The target is a Lacal_2735 family protein from Mesonia.

Target sequence: MYLNIKVMQSWKNNKDKIDSLRKKYTKLMKRAYEVAPKNKSKSDDLNHQARLILQELKRTELNFLH

Starting antibody Fv, numbered sequentially along each chain: VH: EVQLVESGGGLVQPGRSLRLSCTASGFTFSSYWMDWVRQAPGKGLEWVAEITSFPYFAHTEYAESVKGRFTISRDDSKSIVYLQMNSLRTEDTALYYCTRSPGLFFFPAANLGMEVWGKGTTVTVSS VL: DIQMTQSPSSVSASVGDRVTITCRASQSIGSIVNWYQQKPGKAPKLLIYKASNLQSGVPSRFSGSGSGTDFTLTISSLQPEDFASYFCQQIIGLTITFGGGTKVEME

Backbone model:
């Protein structure tokens, strides 16, 4: 029972992390898209930030959910 | 039937360009990440590029050996992935495979591998 | 980029032999290693995903193990159809890399 509770809490924590990172990634990509015709430099910076989030998403999802 | 069919290979001189196409069928193309993997004659597998299916802008990644010269793109309405290859070098001579990746964030796959491959299209860069 | 060092580059073996192929990652990749079989003139075929999971339709004589940086593919009793090249692959990074390959050939 104790081991199962710790495992269940770890799954919830990682799922919450993935959900949060997905929301952050989506917001950055949307902002980069919207700002691109007005300020390419800002759009590129937002895409760079999104790439870092994508790496963390990929690492977290592959190690935990699969 | 799930299929990937590559086309557009050929013999070209160094410095020239080619565009490869990969036509997909039998699955929901817009839900999957797509990759190009190449294999020089008698050599191993080398990953070349990947394009995601994420919203707004598809994210692209490239092997260092092709970055700045190659561009991966997709047309979801036609179910085609492209590889635009510019400034070709003799080292780019290879059989080019199109392959389907699982699209991690939208479809939890039963596996994490490249399960579906085309037969490849041959690119020969020679003077 | 994450490098995958595969060994041996080739092995000569007979039907019935136990064959072990190794891959070492340049940094820890958890258990996120795939293995592929490739026969001459054919596209690669996925054998094992996540270090130890057999792809559907792959014979049980194939097995995989490892985590962190060191991974193995084992063929417990080599069959005639197993003479082929084998490749490991990491997909944990945004860039993907294959091992250099191992050719398993008839002694």
């Amino acid at each position: 029972m104790y081991l199962n509770i710790k495992v269940m809490q770890s799954w919830k924590n990682n799922k919450d992390k993935i959900d949060s990172l997905r929301k952050k990634y989506t917001k950055l990509m949307k902002r980069a898209y919207e700002v691109a015709p007005k300020n390419k430099s800002k759009s590129d910076d937002l895409n760079h930030q999104a790439r870092l989030i994508l790496q963390e998403l990929k690492r977290t999802e592959l190690n935990f959910l699969h | 039937e799930v299929q990937l069919v590559e086309s557009g290979g050929g013999l070209v001189q160094p410095g020239r360009s080619l565009r490869l196409s990969c036509t997909a069928s039998g699955f929901t193309f817009s839900s999957y990440w797509m990759d190009w993997v190449r294999q020089a004659p008698g050599k191993g597998l080398e990953w070349v590029a990947e394009i995601t299916s994420f919203p707004y802008f598809a994210h692209t990644e490239y092997a260092e050996s092709v970055k700045g010269r190659f561009t991966i793109s997709r047309d979801d309405s036609k179910s085609i992935v492209y590889l635009q290859m510019n400034s070709l070098r003799t080292e780019d001579t290879a059989l080019y495979y199109c392959t389907r990746s699982p699209g991690l964030f939208f479809f939890p796959a039963a596996n994490l591998g490249m399960e579906v491959w085309g037969k490849g299209t041959t690119v020969t860069v020679s003077s | 980029d994450i490098q995958m060092t595969q060994s041996p580059s080739s092995v000569s073996a007979s039907v019935g032999d136990r064959v072990t192929i190794t891959c070492r990652a340049s940094q820890s990749i958890g258990s996120i290693v795939n293995w592929y079989q490739q026969k001459p003139g054919k596209a690669p075929k996925l054998l094992i995903y996540k270090a130890s999971n057999l792809q559907s339709g792959v014979p049980s004589r194939f097995s995989g193990s490892g985590s962190g940086t060191d991974f193995t593919l084992t063929i417990s009793s080599l069959q005639p159809e197993d003479f082929a090249s084998y490749f490991c692959q990491q997909i944990i990074g945004l860039t993907i890399t294959f091992g250099g390959g191992t050719k398993v050939e008839m002694e």

None of these antibodies has been made or tested, so every structure and binding effect is a prediction.

## Step 1

We begin with heavy-chain His59 to Asp and light-chain Leu94 to Tyr. Both original residues rest against target Arg51 and Leu54, and the leucine also holds target Gln55. The pair is predicted to impair binding severely. No reliable pose emerges, so contacts cannot tell us why.

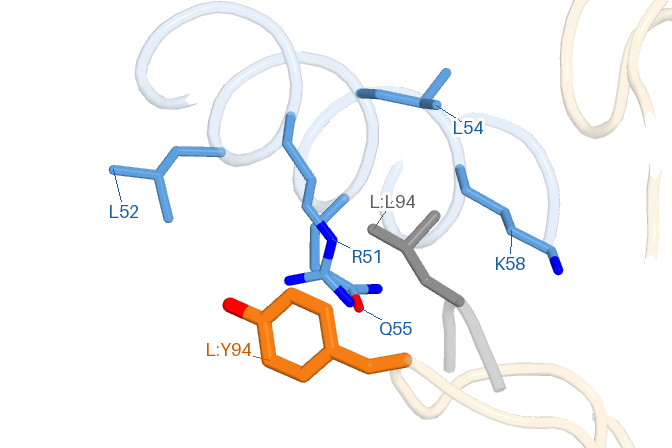
Light-chain Leu94 to Tyr, overlaid on the earlier pose, with the old side chain gray, the new one orange, and target Arg51, Leu54 and Gln55 among the residues in blue. Only one of the repeated predictions is pictured each time, with dashes for its possible hydrogen bonds; the text follows the consensus of the predictions, so the two can differ.

## Step 2

Back on the starting design, we take heavy-chain Phe105 to Gly and Leu112 to Val. The old side chains touch target Leu57 and Leu62, respectively. The result is a better predicted binder and becomes the current lead.

Val112 still meets Leu62, while Gly105 only grazes target Arg22 and Glu61. Heavy-chain Tyr56 gains contacts with target Arg22 and Tyr25, so removing bulk may let the loops settle differently.

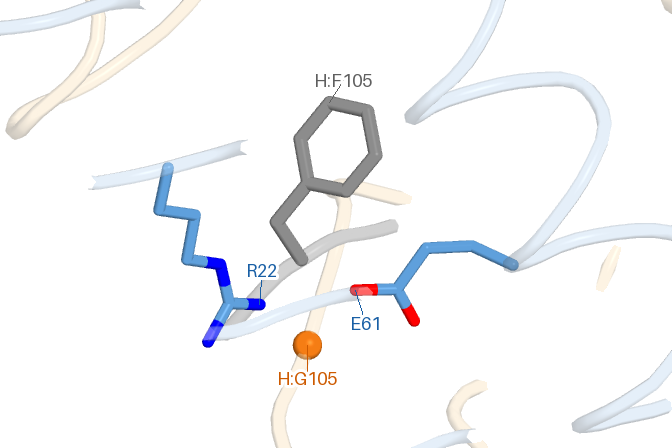
Heavy-chain Phe105 to Gly near target Arg22 and Glu61, with the old binder overlaid on the new pose.

## Step 3

Next come heavy-chain Trp33 to Phe and Ala109 to Gly, with light-chain Leu94 to Phe. On the target, Trp33 touches Leu54 and Lys58, Ala109 brushes Leu65, and Leu94 sits against Arg51, Leu54 and Gln55. These mutations are predicted to destabilize the complex greatly.

Neither new heavy-chain residue holds a contact. Phe94 trades target Leu54 for Leu52 and loses the backbone hydrogen bond to Gln55, suggesting that a ring fits poorly here.

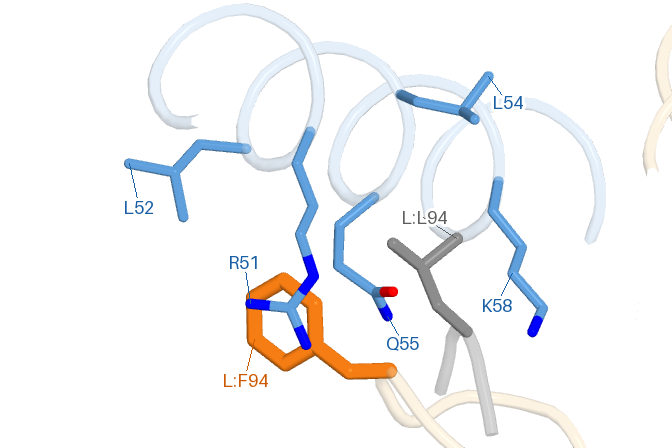
Light-chain Leu94 to Phe among target Arg51, Leu52, Leu54, Gln55 and Lys58.

## Step 4

Now we repeat heavy-chain Ala109 to Gly and light-chain Leu94 to Phe from the same contacts, leaving heavy-chain Trp33 intact. This is predicted to diminish binding.

Phe94 again misses target Leu54 and the hydrogen bond to Gln55. The setback is milder than in step 3, which suggests that the broad tryptophan ring is worth keeping.

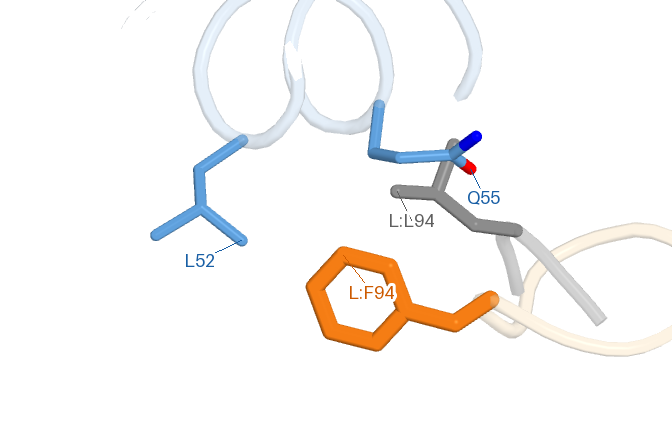
Light-chain Leu94 to Phe beside target Leu52 and Gln55, with the old binder overlaid on the new pose.

## Step 5

We change heavy-chain Ala109 to Val, beside target Leu65, and light-chain Ile32 to His, where the isoleucine leans on target Leu62. We get a poorer predicted binder.

His32 keeps Leu62 and hydrogen-bonds to target Asn63, but Val109 finds no partner and heavy-chain Trp33 leaves target Lys58. The polar gain may not repay the lost packing.

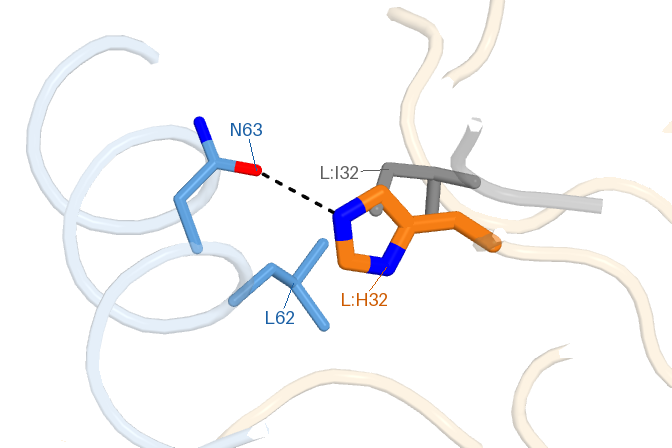
Light-chain Ile32 to His beside target Leu62 and Asn63.

## Step 6

Consider heavy-chain Tyr56 to Ser and Ala109 to Gln. The tyrosine hydrogen-bonds to target Arg22 and Tyr25 and lies against Leu54 and Leu57, while the alanine skims Leu65. The change is predicted to be harmful.

Neither replacement engages the target. Heavy-chain Phe54 takes over some of the packing, but apparently cannot make up for the missing tyrosine.

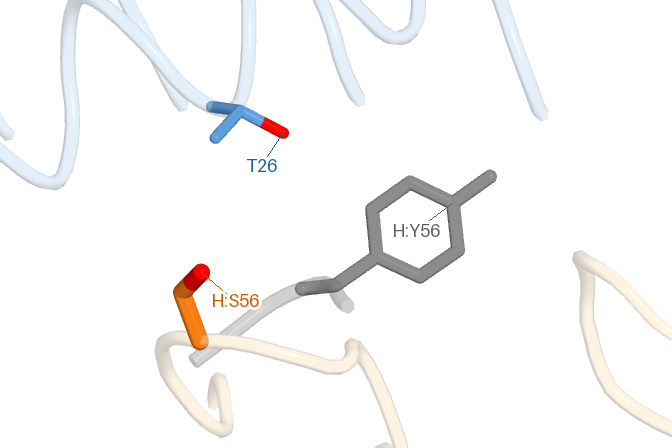
Heavy-chain Tyr56 to Ser near target Thr26, with the old binder overlaid on the new pose.

## Step 7

Here we pair heavy-chain Leu104 to Arg with Ala109 to Leu. Leu104 nestles against target Leu57, Lys58 and Glu61, and Ala109 lies near Leu65. Together they are predicted to diminish binding sharply.

The pose is too uncertain to read, though a positive charge beside Lys58 is a plausible liability.

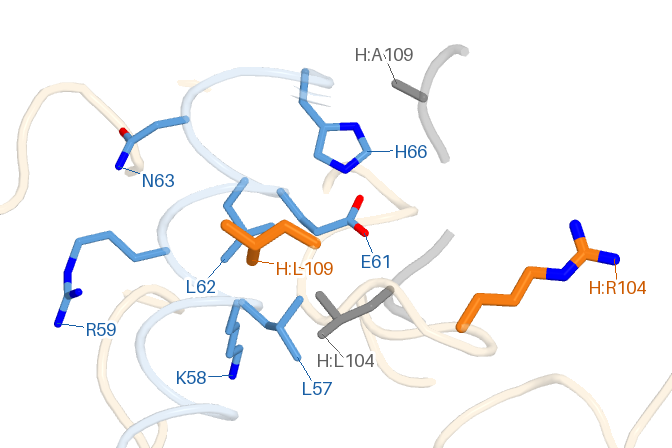
Heavy-chain Leu104 to Arg and Ala109 to Leu, overlaid on the earlier pose near target Leu57, Lys58, Glu61 and Leu62.

## Step 8

This step combines heavy-chain Tyr56 to Arg and Phe107 to Val with light-chain Lys50 to Asp. On the target, Tyr56 occupies the patch around Arg22 and Tyr25, Phe107 touches Phe64 and Leu65, and Lys50 meets His66. The variant is a far poorer predicted binder.

Without a dependable pose, we can only guess that losing aromatic packing contributes.

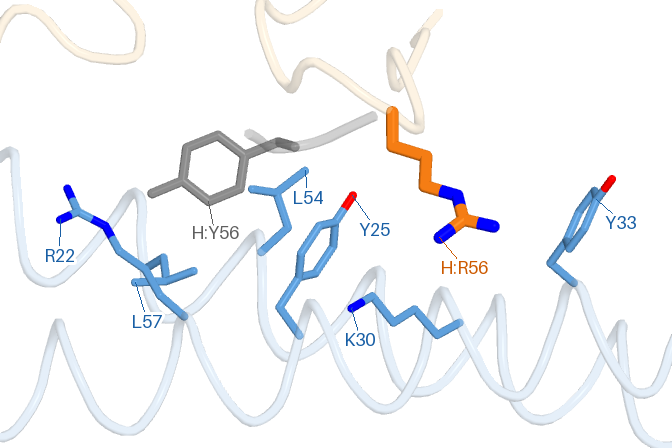
Heavy-chain Tyr56 to Arg, overlaid on the earlier pose near target Arg22, Tyr25, Leu54 and Leu57.

## Step 9

What about heavy-chain Phe106 to Glu and Ala110 to Leu? Neither original residue has a lasting target contact. The mutations are predicted to be harmless but bring no advantage, so the current lead stays.

Their side chains also stay clear of the target, which probably explains the tolerance.

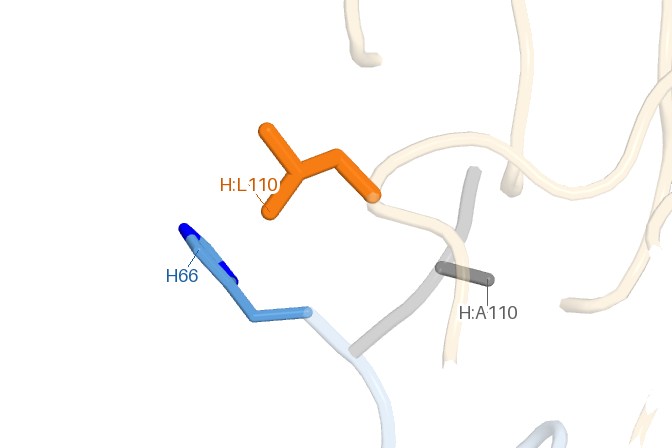
Heavy-chain Ala110 to Leu, shown with target His66.

## Step 10

We turn to heavy-chain Leu104 to Gly and light-chain Gly93 to Pro. The leucine contacts target Leu57, Lys58 and Glu61, and the backbone of Gly93 hydrogen-bonds to Lys58. This pair is predicted to destabilize the complex.

Pro93 adds packing, but Gly104 offers only a backbone bond to target Glu61. Light-chain Ile91 and Ile92 also lose their backbone bonds to the target. The missing leucine, a stiffened loop, or both could be responsible.

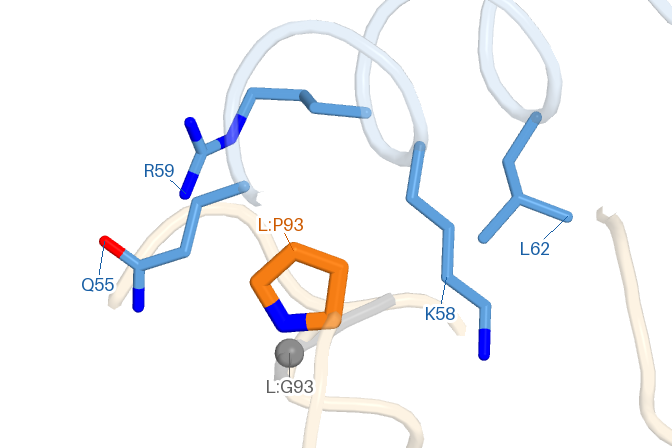
Light-chain Gly93 to Pro beside target Gln55, Lys58, Arg59 and Leu62.

## Step 11

Now take heavy-chain Asn111 to Gly and light-chain Gly30 to Glu, at positions with no regular target contact. The combination is predicted to boost binding, and we carry it forward as the current lead.

Glu30 forms a salt bridge with target Arg59 and a hydrogen bond to Asn63, while Gly111 just reaches Leu65. Charge pairing is a tempting explanation, but the flexibility of glycine could also matter.

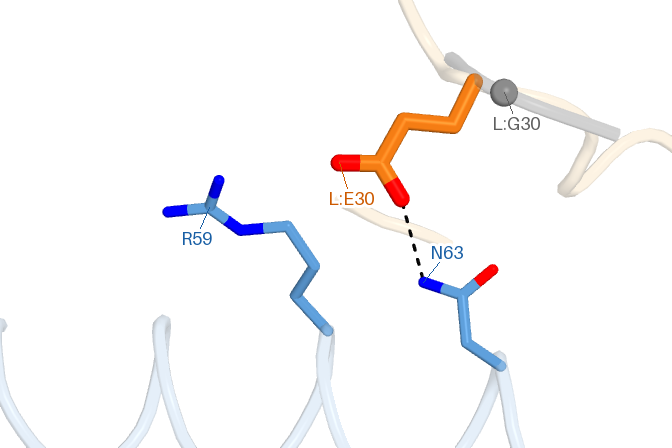
Light-chain Gly30 to Glu beside target Arg59 and Asn63.

## Step 12

We try heavy-chain Tyr56 to Arg and Val112 to Pro, plus light-chain Ile91 to Asn. Tyr56 now bonds to target Glu61 as well as Arg22 and Tyr25, Val112 grazes Leu65, and Ile91 contacts Lys58 and Leu62. The set is predicted to impair binding.

Arg56 disengages, Pro112 makes only glancing contact, and Asn91 bonds to Lys58 but gives up Leu62. Lost aromatic and hydrophobic packing is the likely cost.

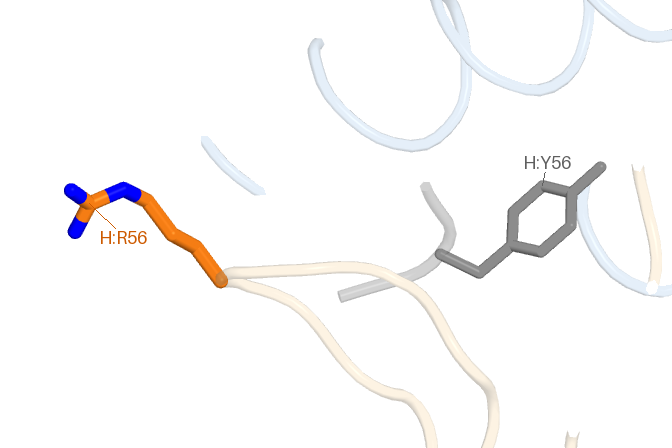
Heavy-chain Tyr56 to Arg, with the old binder overlaid on the new pose and no target residue near enough to draw.

## Step 13

Next are heavy-chain Glu50 to Gln and light-chain Leu94 to Trp. Glu50 forms a salt bridge with target Lys58, and Leu94 fits among Arg51, Leu54, Gln55 and Lys58. These mutations are predicted to be very harmful.

Neutral Gln50 loses the bridge, and Trp94 touches only target Arg51 and Leu52. Both the lost charge and the oversized ring may contribute.

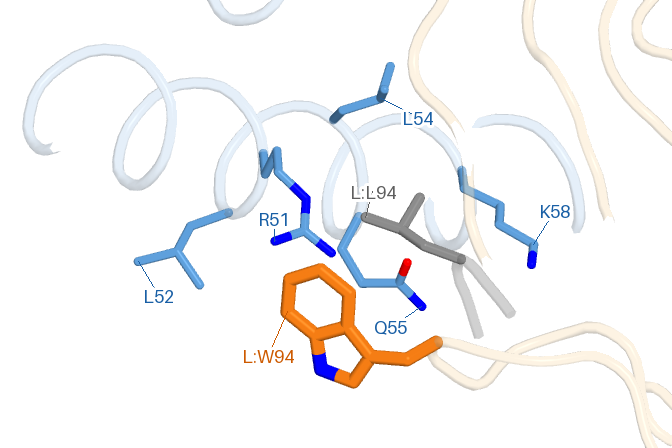
Light-chain Leu94 to Trp among target Arg51, Leu52, Leu54, Gln55 and Lys58.

## Step 14

Here we have heavy-chain Phe54 to Lys and Ala110 to Val, with light-chain Gly93 to Thr. Only the glycine holds the target, through its backbone bond to Lys58. The set is predicted to improve binding and gives us the new current lead.

Thr93 keeps that bond and adds packing against target Gln55. Lys54 and Val110 make no lasting contact, yet heavy-chain Phe57 gains target Tyr25 and Tyr33. The extra packing may outweigh the hydrogen bonds lost elsewhere, though we cannot credit any single mutation.

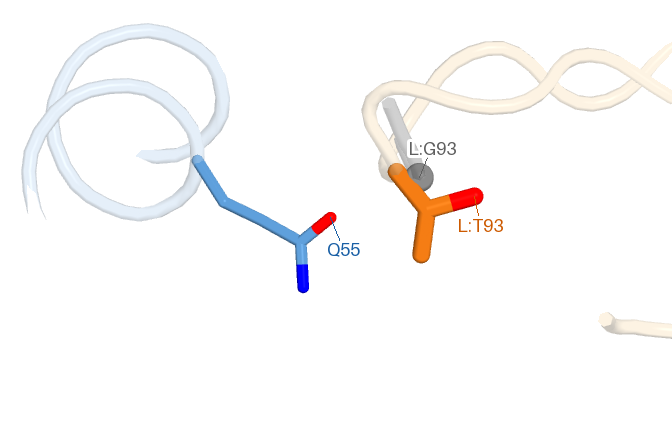
Light-chain Gly93 to Thr beside target Gln55.

## Step 15

We now change light-chain Thr93 to Pro and Leu94 to Phe. Both old residues touch target Gln55, and their backbones bond to Lys58 and Gln55, respectively. Out comes a much poorer predicted binder.

The replacements still pack against the target, but both bonds disappear, as does the one from light-chain Ile91 to Lys58. This loop's backbone placement seems to matter more than added bulk.

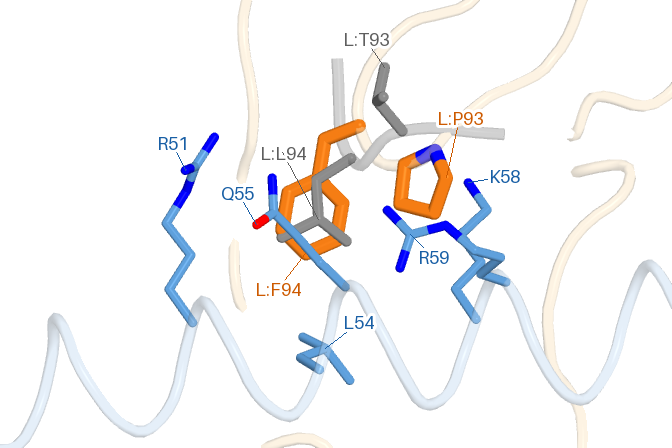
Light-chain Thr93 to Pro and Leu94 to Phe against target Arg51, Leu54, Gln55, Lys58 and Arg59.

## Step 16

Consider heavy-chain Ser101 to Lys and Phe107 to Ser, with light-chain Glu30 to Gly. Ser101 has no stable target partner, Phe107 touches target Ile18 and Phe64, and Glu30 holds Arg59 and Asn63. The combination is predicted to leave binding about the same, and we keep the current lead.

Ser107 and Gly30 lose those contacts, and Lys101 sits near the like-charged target Lys58. Although light-chain Ile92 regains target Leu62, the contacts do not explain this tolerance.

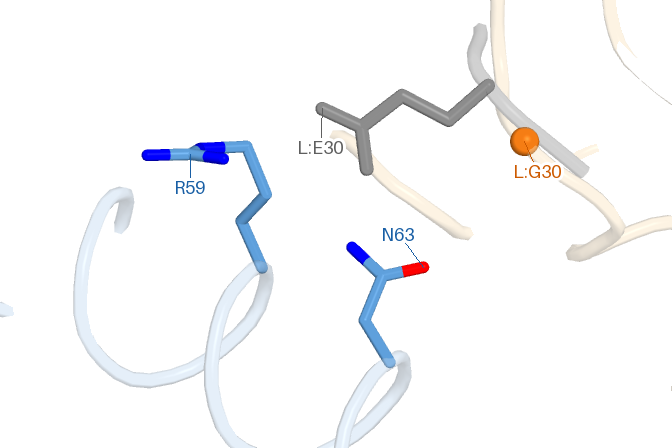
Light-chain Glu30 to Gly beside target Arg59 and Asn63.

## What the predictions favor

The best design comes from step 14 and is a far better predicted binder than the start. It carries heavy-chain Phe54 to Lys, Phe105 to Gly, Ala110 to Val, Asn111 to Gly and Leu112 to Val, with light-chain Gly30 to Glu and Gly93 to Thr.

Its sequence: VH: EVQLVESGGGLVQPGRSLRLSCTASGFTFSSYWMDWVRQAPGKGLEWVAEITSKPYFAHTEYAESVKGRFTISRDDSKSIVYLQMNSLRTEDTALYYCTRSPGLGFFPAVGVGMEVWGKGTTVTVSS VL: DIQMTQSPSSVSASVGDRVTITCRASQSIESIVNWYQQKPGKAPKLLIYKASNLQSGVPSRFSGSGSGTDFTLTISSLQPEDFASYFCQQIITLTITFGGGTKVEME

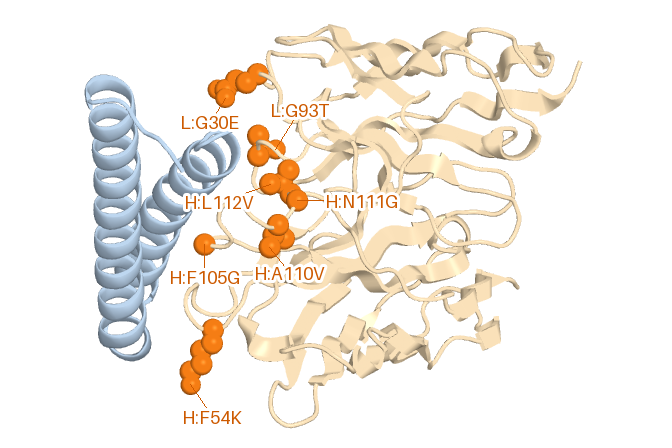
The final complex, with the target pale blue, the binder pale orange and side chains changed from the start as orange spheres.

So what does this target want? In the heavy chain, the predictions favor aromatic Tyr56 and Phe57 against the target helix from Arg22 to Tyr33. They favor hydrophobic Leu104 beside target Leu57 and Lys58, followed by a small residue at 105. Heavy-chain Trp33 appears worth retaining, and heavy-chain Glu61 supplies an acidic partner for target Arg51.

In the light chain, they favor aliphatic Ile32 and Ile91 on target Leu62, and Leu94 among target Arg51, Leu54 and Gln55. The backbone of residues 91 to 94 should stay placed to hydrogen-bond with target Gln55 and Lys58. Light-chain Glu30 complements target Arg59 but seems dispensable.

Because the mutations came in groups, the warnings are tentative. The predictions argue against aromatic rings at light-chain 94, proline at light-chain 93, and giving up the packing of heavy-chain Tyr56 or Leu104 for a small or positively charged side chain.